# Editing an antibody Fv against a DUF306 domain-containing protein

Our target is a DUF306 domain-containing protein from Prevotellaceae: MKKFIYFIPAFLLFFASCASTKSVYQLTGEWSVVNLNGQNITPSEATPYLGFDINENRLYGFTGCNRLTGNLDANKFLKGKAEFGHLATTRMLCQDDKFEQPFLEALNKVKTSEVNGEEILLKDEQGKVIITLKKKKADK

Our starting Fv, numbered sequentially along each chain: VH: QVQLVQSGAEVKKPGSSVKVSCKASGYNFDEYSIHWVRQAPGQGLEWIGVIAPENGITAYNQKFKGRATITADKSTSTAYMELSSLRSEDTAVYYCAREHIFPPDLDHGLDVWGQGTLVTVSS VL: QIQLTQSPSSLSASVGDRVTITCSASSSVSFMYWYQQKPGKAPKAWIYKTSNLQSGVPSRFSGSGSGTDYTLTISSLQPEDFATYYCQQDFSRPYTFGGGTKVEIK

Folding the sequences together gives this model.
């Protein structure tokens, strides 16, 4: 009898923990940059994107030219703290690289995040939205 | 014995052009980009631009865009930098240097430099 | 473009002294690179990706930092360490270099 009453409170706490765990998996997949520094990005093969590897605590992505990697703490990210660590890239040169430099510069200014379903807002230290992401749909 | 060997010193008049060569040896030329950096007498280092020899794609410091032309010849493992409309402020030592393109874990920055080419622009 | 400010511009120190050179970026970068240049010679790659020593660089050298603030440290200065040291960023093009720090041994 006492253990069942104990389980009701612990069961509610366990569900709260499960809800938090399920929340991090909403980040799974790749997210296209649709707005960068207030400029809308027309979709193309050069469209930058970010991806979240929850299992490895890693940020990865595409600058429009190079592959990038960084750190990710998925729980902090969902709570609004965007800490990507050192952003490493490959060193390729591309004919169409107009997004790479502004994207990397914006990523280094990111301090906070707001996750709204299939949209993510990345914000600078002043709370200004500098990158808007939309979840990519899996290919049919 | 990775080496970048540059062409010899040049004395030029204002308004002319100069073309500096950088011959690579001891490594796979296509695995590294070639950067050009200059140093005016008593001054620091200034980046000019870069070429990826595999596909010939370049990028330039906007300060030199329109005056600098960087090329590469894969058959001779040689990169070139041509600077036109020379002025006295272009007097500098011009260096080539390599950077690994990929994978990222082999990127050690500008890890090998040429010996430098002094270009003197005087009337 | 990202400006790099090195400090000090020059210094004199005794053999065995600990020397610290700073490099401040005008905006955040991911890594800092360091080059040693002796008079009349090309720069030599010295430290890559902030803290990694190039092959053949003595273990008395170290690098550290993040964001905008980076350092090169010589734990016990030796006579052969007389040189000018440059920091460099490759985060954005154009690549930029610090103004240099000339180290003299007295």
């Amino acid at each position: 009898m006492k253990k069942f009453i104990y389980f009701i409170p612990a069961f509610l706490l366990f569900f709260a923990s499960c809800a938090s765990t399920k929340s991090v998996y909403q980040l799974t997949g790749e997210w296209s940059v649709v707005n960068l520094n207030g400029q809308n990005i027309t979709p193309s093969e050069a469209t930058p994107y970010l991806g979240f590897d929850i299992n490895e605590n890693r940020l990865y992505g595409f600058t429009g030219c190079n592959r990038l990697t960084g750190n990710l703490d998925a729980n902090k990210f969902l709570k609004g703290k965007a800490e990507f660590g050192h952003l490493a890239t490959t060193r390729m040169l591309c004919q169409d690289d107009k997004f790479e430099q502004p994207f990397l510069e914006a990523l280094n200014k990111v301090k906070t995040s707001e996750v709204n379903g299939e949209e993510i807002l990345l914000k600078d230290e002043q709370g200004k939205v500098i990158i808007t992401l939309k979840k990519k749909k899996a290919d049919k | 014995q990775v080496q970048l060997v540059q062409s010899g010193a040049e004395v030029k008049k204002p308004g002319s052009s100069v073309k500096v060569s950088c011959k690579a040896s001891g490594y796979n030329f296509d695995e590294y980009s070639i950067h050009w950096v200059r140093q005016a007498p008593g001054q620091g280092l200034e980046w000019i631009g870069v070429i990826a020899p595999e596909n010939g794609i370049t990028a330039y410091n906007q300060k030199f865009k329109g005056r600098a032309t960087i090329t590469a010849d894969k058959s001779t493992s040689t990169a070139y930098m041509e600077l036109s409309s020379l002025r006295s402020e272009d007097t500098a030592v011009y260096y080539c240097a390599r950077e690994h393109i990929f994978p990222p874990d082999l990127d050690h920055g500008l890890d090998v430099w040429g010996q430098g080419t002094l270009v003197t622009v005087s009337s | 473009q990202i400006q790099l400010t090195q400090s000090p511009s020059s210094l004199s120190a005794s053999v065995g002294d600990r020397v610290t050179i700073t490099c401040s970026a005008s905006s955040s970068v991911s890594f800092m690179y360091w080059y040693q240049q002796k008079p009349g010679k090309a720069p030599k790659a010295w430290i890559y990706k902030t803290s990694n020593l190039q092959s053949g660089v003595p273990s008395r050298f170290s690098g550290s930092g993040s964001g905008t603030d980076y350092t090169l440290t010589i734990s016990s200065l030796q006579p052969e360490d007389f040189a000018t040291y440059y920091c460099q960023q490759d985060f954005s093009r154009p690549y930029t270099f610090g103004g240099g720090t000339k180290v003299e041994i007295k």

None of these binders has been made or tested, so every structure and binding effect is a computed prediction.

## Heavy-chain Val50→Trp and light-chain Asp90→Tyr

We begin with heavy-chain Val50→Trp and light-chain Asp90→Tyr, and the predicted verdict is strongly detrimental. The comparison is always with the reference, our best design so far, which for now is the start.

In the reference, heavy-chain Val50 in CDR-H2 rests against target Leu93, and light-chain Asp90 in CDR-L3 forms a salt bridge with target Arg91. The variant cannot be placed reliably on the target. Crowding by the large rings and loss of the charge are both plausible causes.

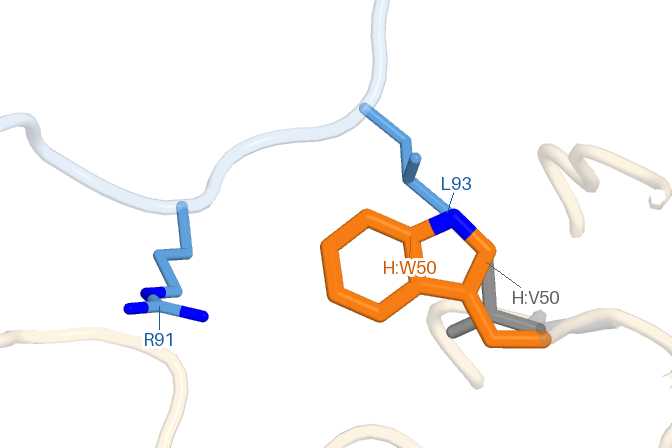
Heavy-chain Val50→Trp, with the old side chain in gray, the new one in orange, and target Arg91 and Leu93 in blue. Throughout, dashed lines are the polar contacts of just the one model drawn; the description keeps to bonds found in a majority of the models.

## Light-chain Ser30→Asn and Phe91→Val

Pairing light-chain Ser30→Asn with Phe91→Val weakens predicted binding, so we keep the reference.

Light-chain Phe91, in CDR-L3, lies across target Leu104, Glu105 and Asn108, on a helix that the shorter valine only grazes. In CDR-L1, Asn30 keeps the backbone hydrogen bond to target His86 but trades a bond to target Leu87 for one to Asn108. Light-chain Tyr33 gains a hydrogen bond, while light-chain Ser28 and Arg93 lose theirs. The missing ring is a likely culprit, though this pair cannot isolate it.

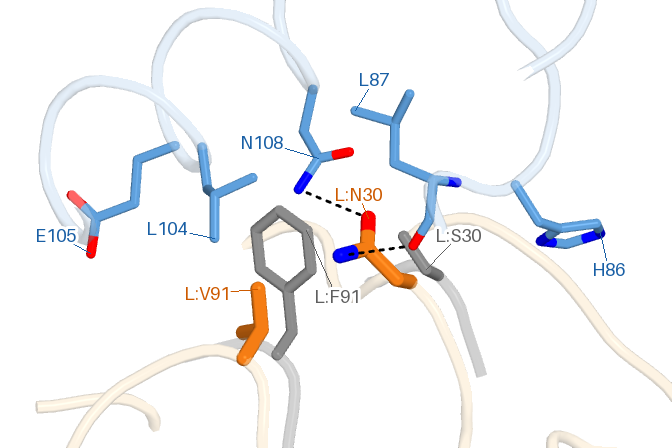
Light-chain Ser30→Asn and Phe91→Val, with target His86, Leu87, Leu104, Glu105 and Asn108.

## Heavy-chain Val50→Leu and light-chain Phe31→Ile

The variant with heavy-chain Val50→Leu and light-chain Phe31→Ile should bind far less avidly than the reference, and we set it aside.

Light-chain Phe31, in CDR-L1, normally lies against target His86 and Ala88, while heavy-chain Val50 meets target Leu93. Both replacements are hydrophobic, yet no dependable bound arrangement emerges. That suggests shape matters at one or both positions.

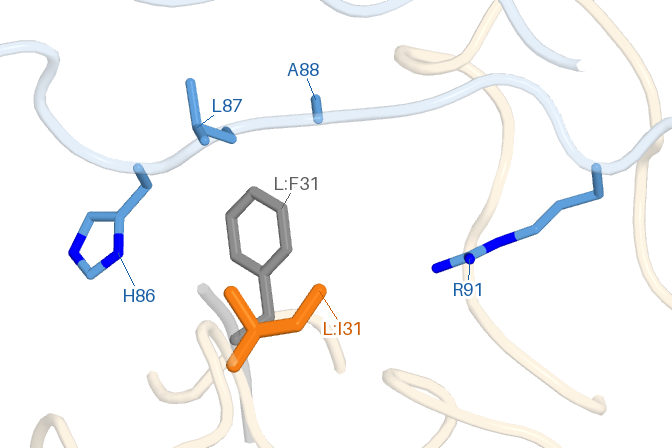
Light-chain Phe31→Ile, with target His86, Leu87, Ala88 and Arg91.

## Heavy-chain Ile57→Lys

For heavy-chain Ile57→Lys, the computed verdict is inconsequential, and isoleucine stays.

Either side chain at this CDR-H2 position touches target Leu93 and Cys94, probably because lysine's long hydrocarbon stem can stand in for isoleucine. Light-chain Arg93 loses its backbone hydrogen bond to target Gln101 at no evident cost.

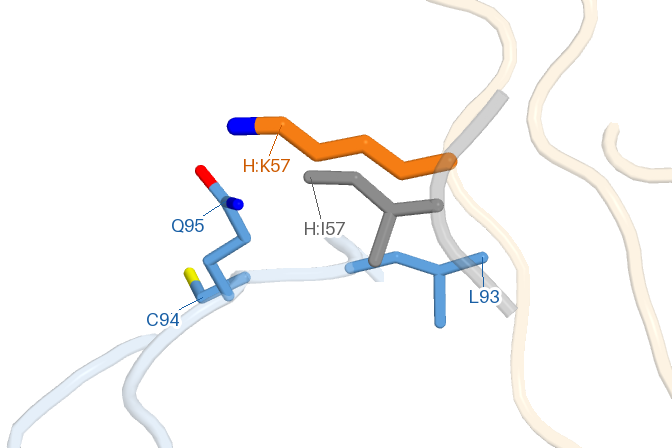
Heavy-chain Ile57→Lys beside target Leu93, Cys94 and Gln95.

## Light-chain Ser30→Leu and Arg93→Ser

Light-chain Ser30→Leu with Arg93→Ser greatly weakens predicted binding, and neither edit is kept.

Consider what the reference has here. Light-chain Ser30 hydrogen-bonds to target His86 and the backbone of Leu87, and light-chain Arg93, in CDR-L3, forms a salt bridge with target Asp97. Leucine has no hydroxyl and serine no charge. Either loss could matter, but the modelled complex is too uncertain to show new contacts.

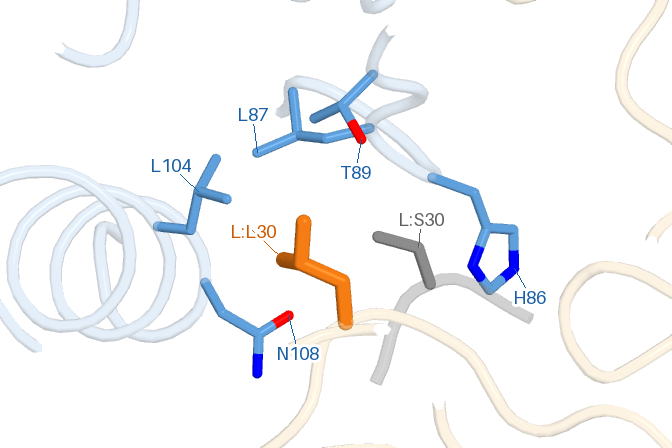
Light-chain Ser30→Leu, with target His86, Leu87, Thr89, Leu104 and Asn108.

## Heavy-chain Glu99→Arg

The heavy-chain Glu99→Arg variant should bind much as the reference does, so the reference stands.

That may surprise you, because this CDR-H3 glutamate forms a salt bridge with target Arg91. Arginine preserves the packing but puts like charges side by side. New hydrogen bonds from light-chain Ser92 to target Gln101 and Glu105 may compensate, or this salt bridge may simply be worth little.

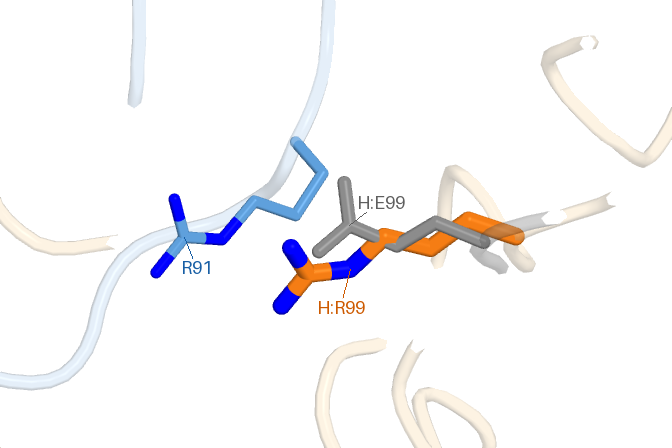
Heavy-chain Glu99→Arg next to target Arg91.

## Heavy-chain Ile101→Thr

On heavy-chain Ile101→Thr, the predicted verdict is neutral, and we do not carry it forward.

This CDR-H3 residue makes a backbone-to-backbone hydrogen bond with target Arg91. Threonine retains that bond while its packing shifts from target Met92 to Arg91. A main-chain bond needs no particular side chain, which may explain the tolerance.

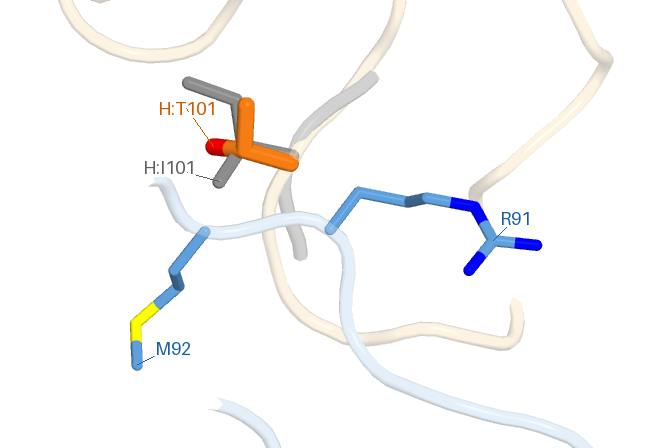
Heavy-chain Ile101→Thr, with target Arg91 and Met92.

## Heavy-chain Thr58→Ile and Ile101→Tyr

Combining heavy-chain Thr58→Ile and Ile101→Tyr sharply weakens modelled binding, and we drop both.

The tyrosine lies against target Arg91 and Met92, but the backbone bond is gone, and heavy-chain Glu99 no longer packs against Arg91. In CDR-H2, Thr58 only brushes target Leu93, and its replacement makes no lasting contact. Perhaps the bulky ring pushes the backbones apart, although the edit at 58 may also contribute.

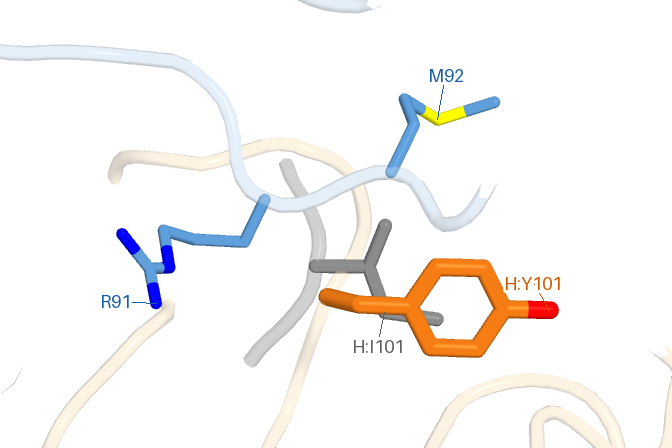
Heavy-chain Ile101→Tyr, with target Arg91 and Met92.

## Heavy-chain Glu99→Gln and Ile101→Gln

The heavy-chain Glu99→Gln and Ile101→Gln variant should bind more avidly than the reference, and it becomes our new reference.

Heavy-chain Gln99 gives up the salt bridge but still leans on target Arg91. Heavy-chain Gln101 keeps the backbone bond and contacts both target Arg91 and Met92. Light-chain Ser92 also gains a hydrogen bond to the target's own Gln101. Because light-chain Asp90 and heavy-chain Asp107 already pair with target Arg91, a neutral neighbour may be enough, but we cannot divide the credit between the edits.

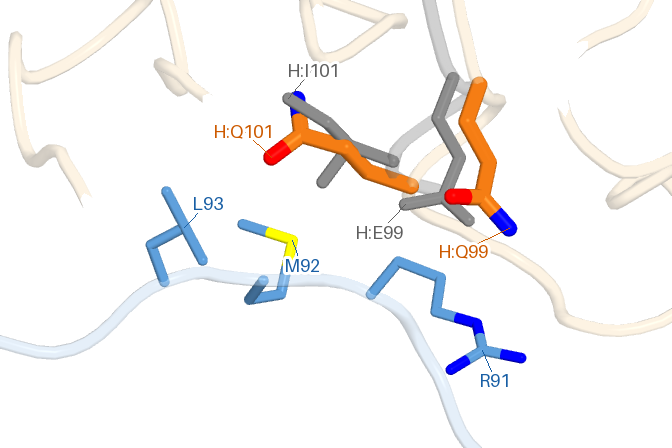
Heavy-chain Glu99→Gln and Ile101→Gln, with target Arg91, Met92 and Leu93.

## Light-chain Ser30→Ile and Ser92→Ile

For light-chain Ser30→Ile with Ser92→Ile, the computed verdict is detrimental, so both serines stay.

Light-chain Ile30 touches target Leu87 without the serine's hydrogen bonds to His86 and Leu87. In CDR-L3, Ile92 replaces a hydrogen bond to target Gln101 with packing against that residue and Glu105. Light-chain Phe31 also slips off target His86 and Ala88, and heavy-chain Gln99 off target Arg91. Greasy bulk seems a poor substitute for these polar contacts.

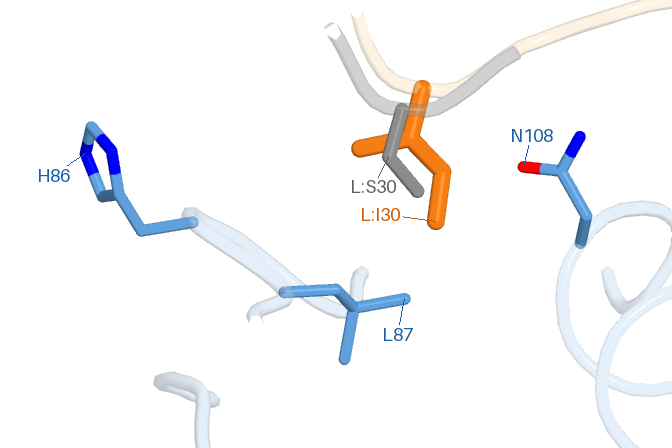
Light-chain Ser30→Ile, with target His86, Leu87 and Asn108.

## Heavy-chain Pro103→Asp

Heavy-chain Pro103→Asp improves predicted binding and joins the two glutamines in the reference.

Neither proline nor aspartate at this CDR-H3 position stays in touch with the target. Next door, however, heavy-chain Phe102 moves from target Thr90 to Met92, while light-chain Ser92 loses its hydrogen bond to target Gln101. Removing a rigid proline may let the loop settle differently, but the contacts alone do not explain the gain.

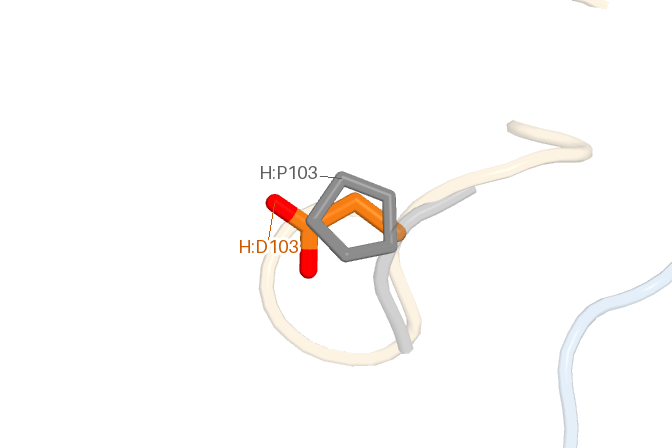
Heavy-chain Pro103→Asp, with no target residue near enough to draw.

## Heavy-chain Gln101→Ile and light-chain Ser30→Asn

With heavy-chain Gln101→Ile and light-chain Ser30→Asn, the Fv is expected to bind more avidly than the reference, and we carry both edits forward.

The restored isoleucine keeps the backbone bond to target Arg91 and shifts its packing from Arg91 to Met92. In the outgoing reference, light-chain Ser30 offers only its backbone bond to target His86. Asparagine keeps this and adds hydrogen bonds to target Asn108 and the Leu87 backbone, plausibly because its amide reaches farther. This hints that Phe91→Val caused the earlier light-chain setback, though we never see asparagine alone.

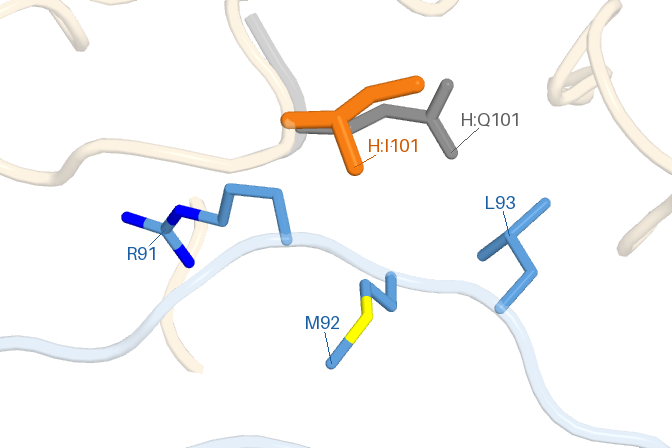
Heavy-chain Gln101→Ile, with target Arg91, Met92 and Leu93.

## Heavy-chain Ile57→Lys on the current reference

Heavy-chain Ile57→Lys comes up again, and the predicted verdict is inconsequential, leaving the reference unchanged.

Isoleucine now spans target Leu93, Cys94 and Gln95, whereas lysine meets only Leu93. The outer contacts therefore seem to contribute little.

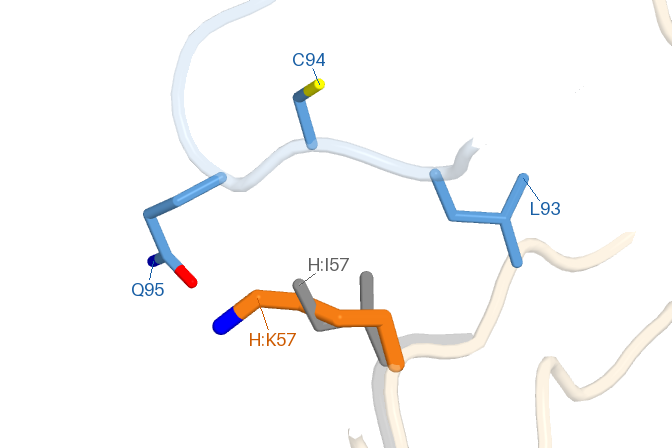
Heavy-chain Ile57→Lys, with target Leu93, Cys94 and Gln95.

## Heavy-chain Glu31→Asp and His100→Tyr

Heavy-chain Glu31→Asp with His100→Tyr has essentially no effect on modelled binding, and neither is adopted.

Position 31, in CDR-H1, makes no persistent contact with either acid in place. Position 100, in CDR-H3, just skims target Arg91 with either ring. Both appear peripheral, and new packing of heavy-chain Pro104 against target Ala88 brings no evident benefit.

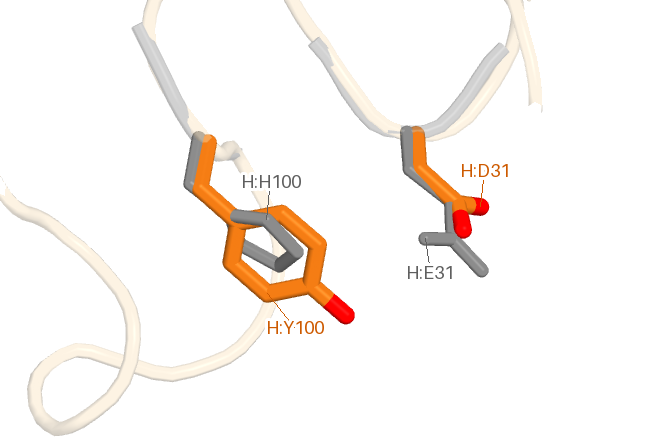
Heavy-chain Glu31→Asp and His100→Tyr, with no target residue close enough to appear.

## Heavy-chain Val50→Tyr and light-chain Arg93→Met

The variant carrying heavy-chain Val50→Tyr and light-chain Arg93→Met should bind less avidly than the reference, which we keep.

Tyrosine still meets target Leu93, but its heavy-chain neighbours lose their packing: Ala52 on target Leu93, Ile57 on target Cys94, and Gln99 on target Arg91. Methionine forfeits the salt bridge to target Asp97 and only grazes Leu93. Crowding, lost charge or both could be responsible.

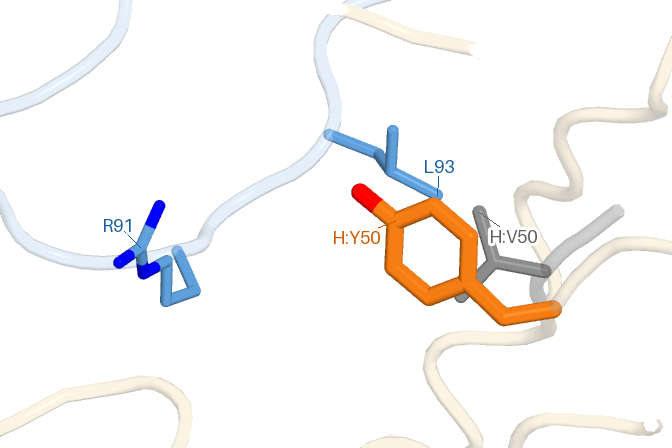
Heavy-chain Val50→Tyr beside target Arg91 and Leu93.

## Heavy-chain Asn55→Asp and Asp107→Asn

For heavy-chain Asn55→Asp with Asp107→Asn, the computed verdict is neutral, and the reference holds.

Position 55, in CDR-H2, loses a faint contact with target Leu93. In CDR-H3, Asn107 gives up the salt bridge to target Arg91, and heavy-chain Gln99 stops packing there too. The contacts do not explain why this costs so little; light-chain Asp90 may provide enough countercharge.

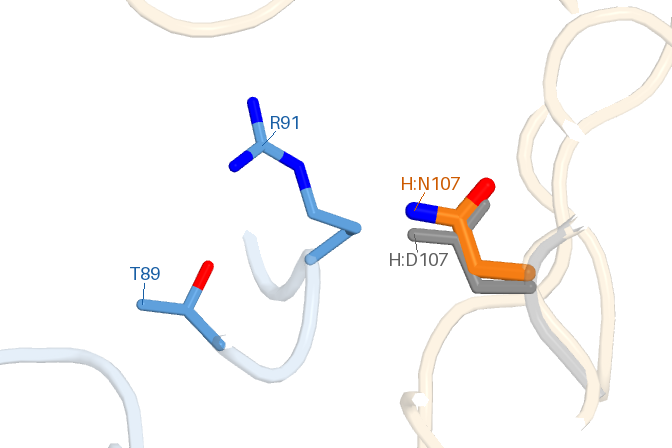
Heavy-chain Asp107→Asn, with target Thr89 and Arg91.

## Heavy-chain Glu99→Gln and Pro103→Asp with light-chain Ser30→Asn

Our best design overall carries these three edits, with heavy-chain position 101 back at isoleucine. It is predicted to bind far better than the start, and its interface is modelled with confidence.

Here is its sequence: VH: QVQLVQSGAEVKKPGSSVKVSCKASGYNFDEYSIHWVRQAPGQGLEWIGVIAPENGITAYNQKFKGRATITADKSTSTAYMELSSLRSEDTAVYYCARQHIFDPDLDHGLDVWGQGTLVTVSS VL: QIQLTQSPSSLSASVGDRVTITCSASSSVNFMYWYQQKPGKAPKAWIYKTSNLQSGVPSRFSGSGSGTDYTLTISSLQPEDFATYYCQQDFSRPYTFGGGTKVEIK

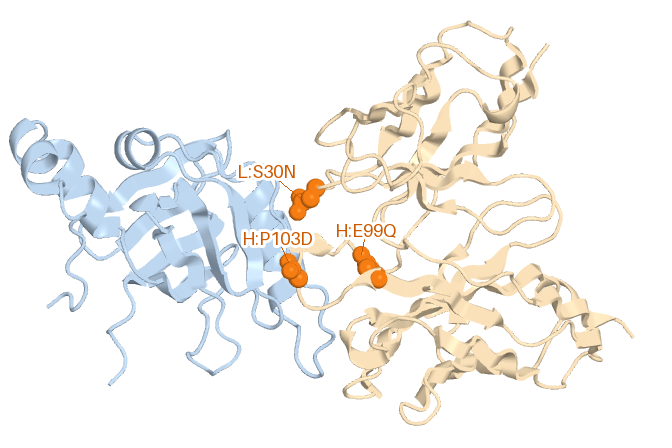
The whole final complex, with the target in pale blue, the binder in pale orange, and side chains that differ from the start as orange spheres.

So what does this target want? The predictions favor a binder that follows its loop from His86 to Asp97 and covers the adjoining helix. Target Arg91 is central, held by an acid at light-chain 90 and by the backbone of heavy-chain 101, where isoleucine, threonine and glutamine all preserve the bond. Further acids look optional: glutamine serves at heavy-chain 99, and asparagine is tolerated at heavy-chain 107.

Around that centre, the predictions favor compact hydrophobic residues at heavy-chain 50 and 52 against target Leu93, with more latitude at heavy-chain 57. Heavy-chain Ile101 and Phe102 cover target Met92, and aspartate is preferred to proline at heavy-chain 103. On the light chain, they favor a small hydrogen-bonding residue at 30, phenylalanines at 31 and 91 for the target's loop and helix, and arginine at 93 opposite target Asp97.

The warnings all come from paired edits, so hold them loosely. Avoid enlarging heavy-chain 50, putting a bulky ring at heavy-chain 101, making light-chain 30 hydrophobic, or stripping the light chain of its rings at 31 and 91 or its charges at 90 and 93.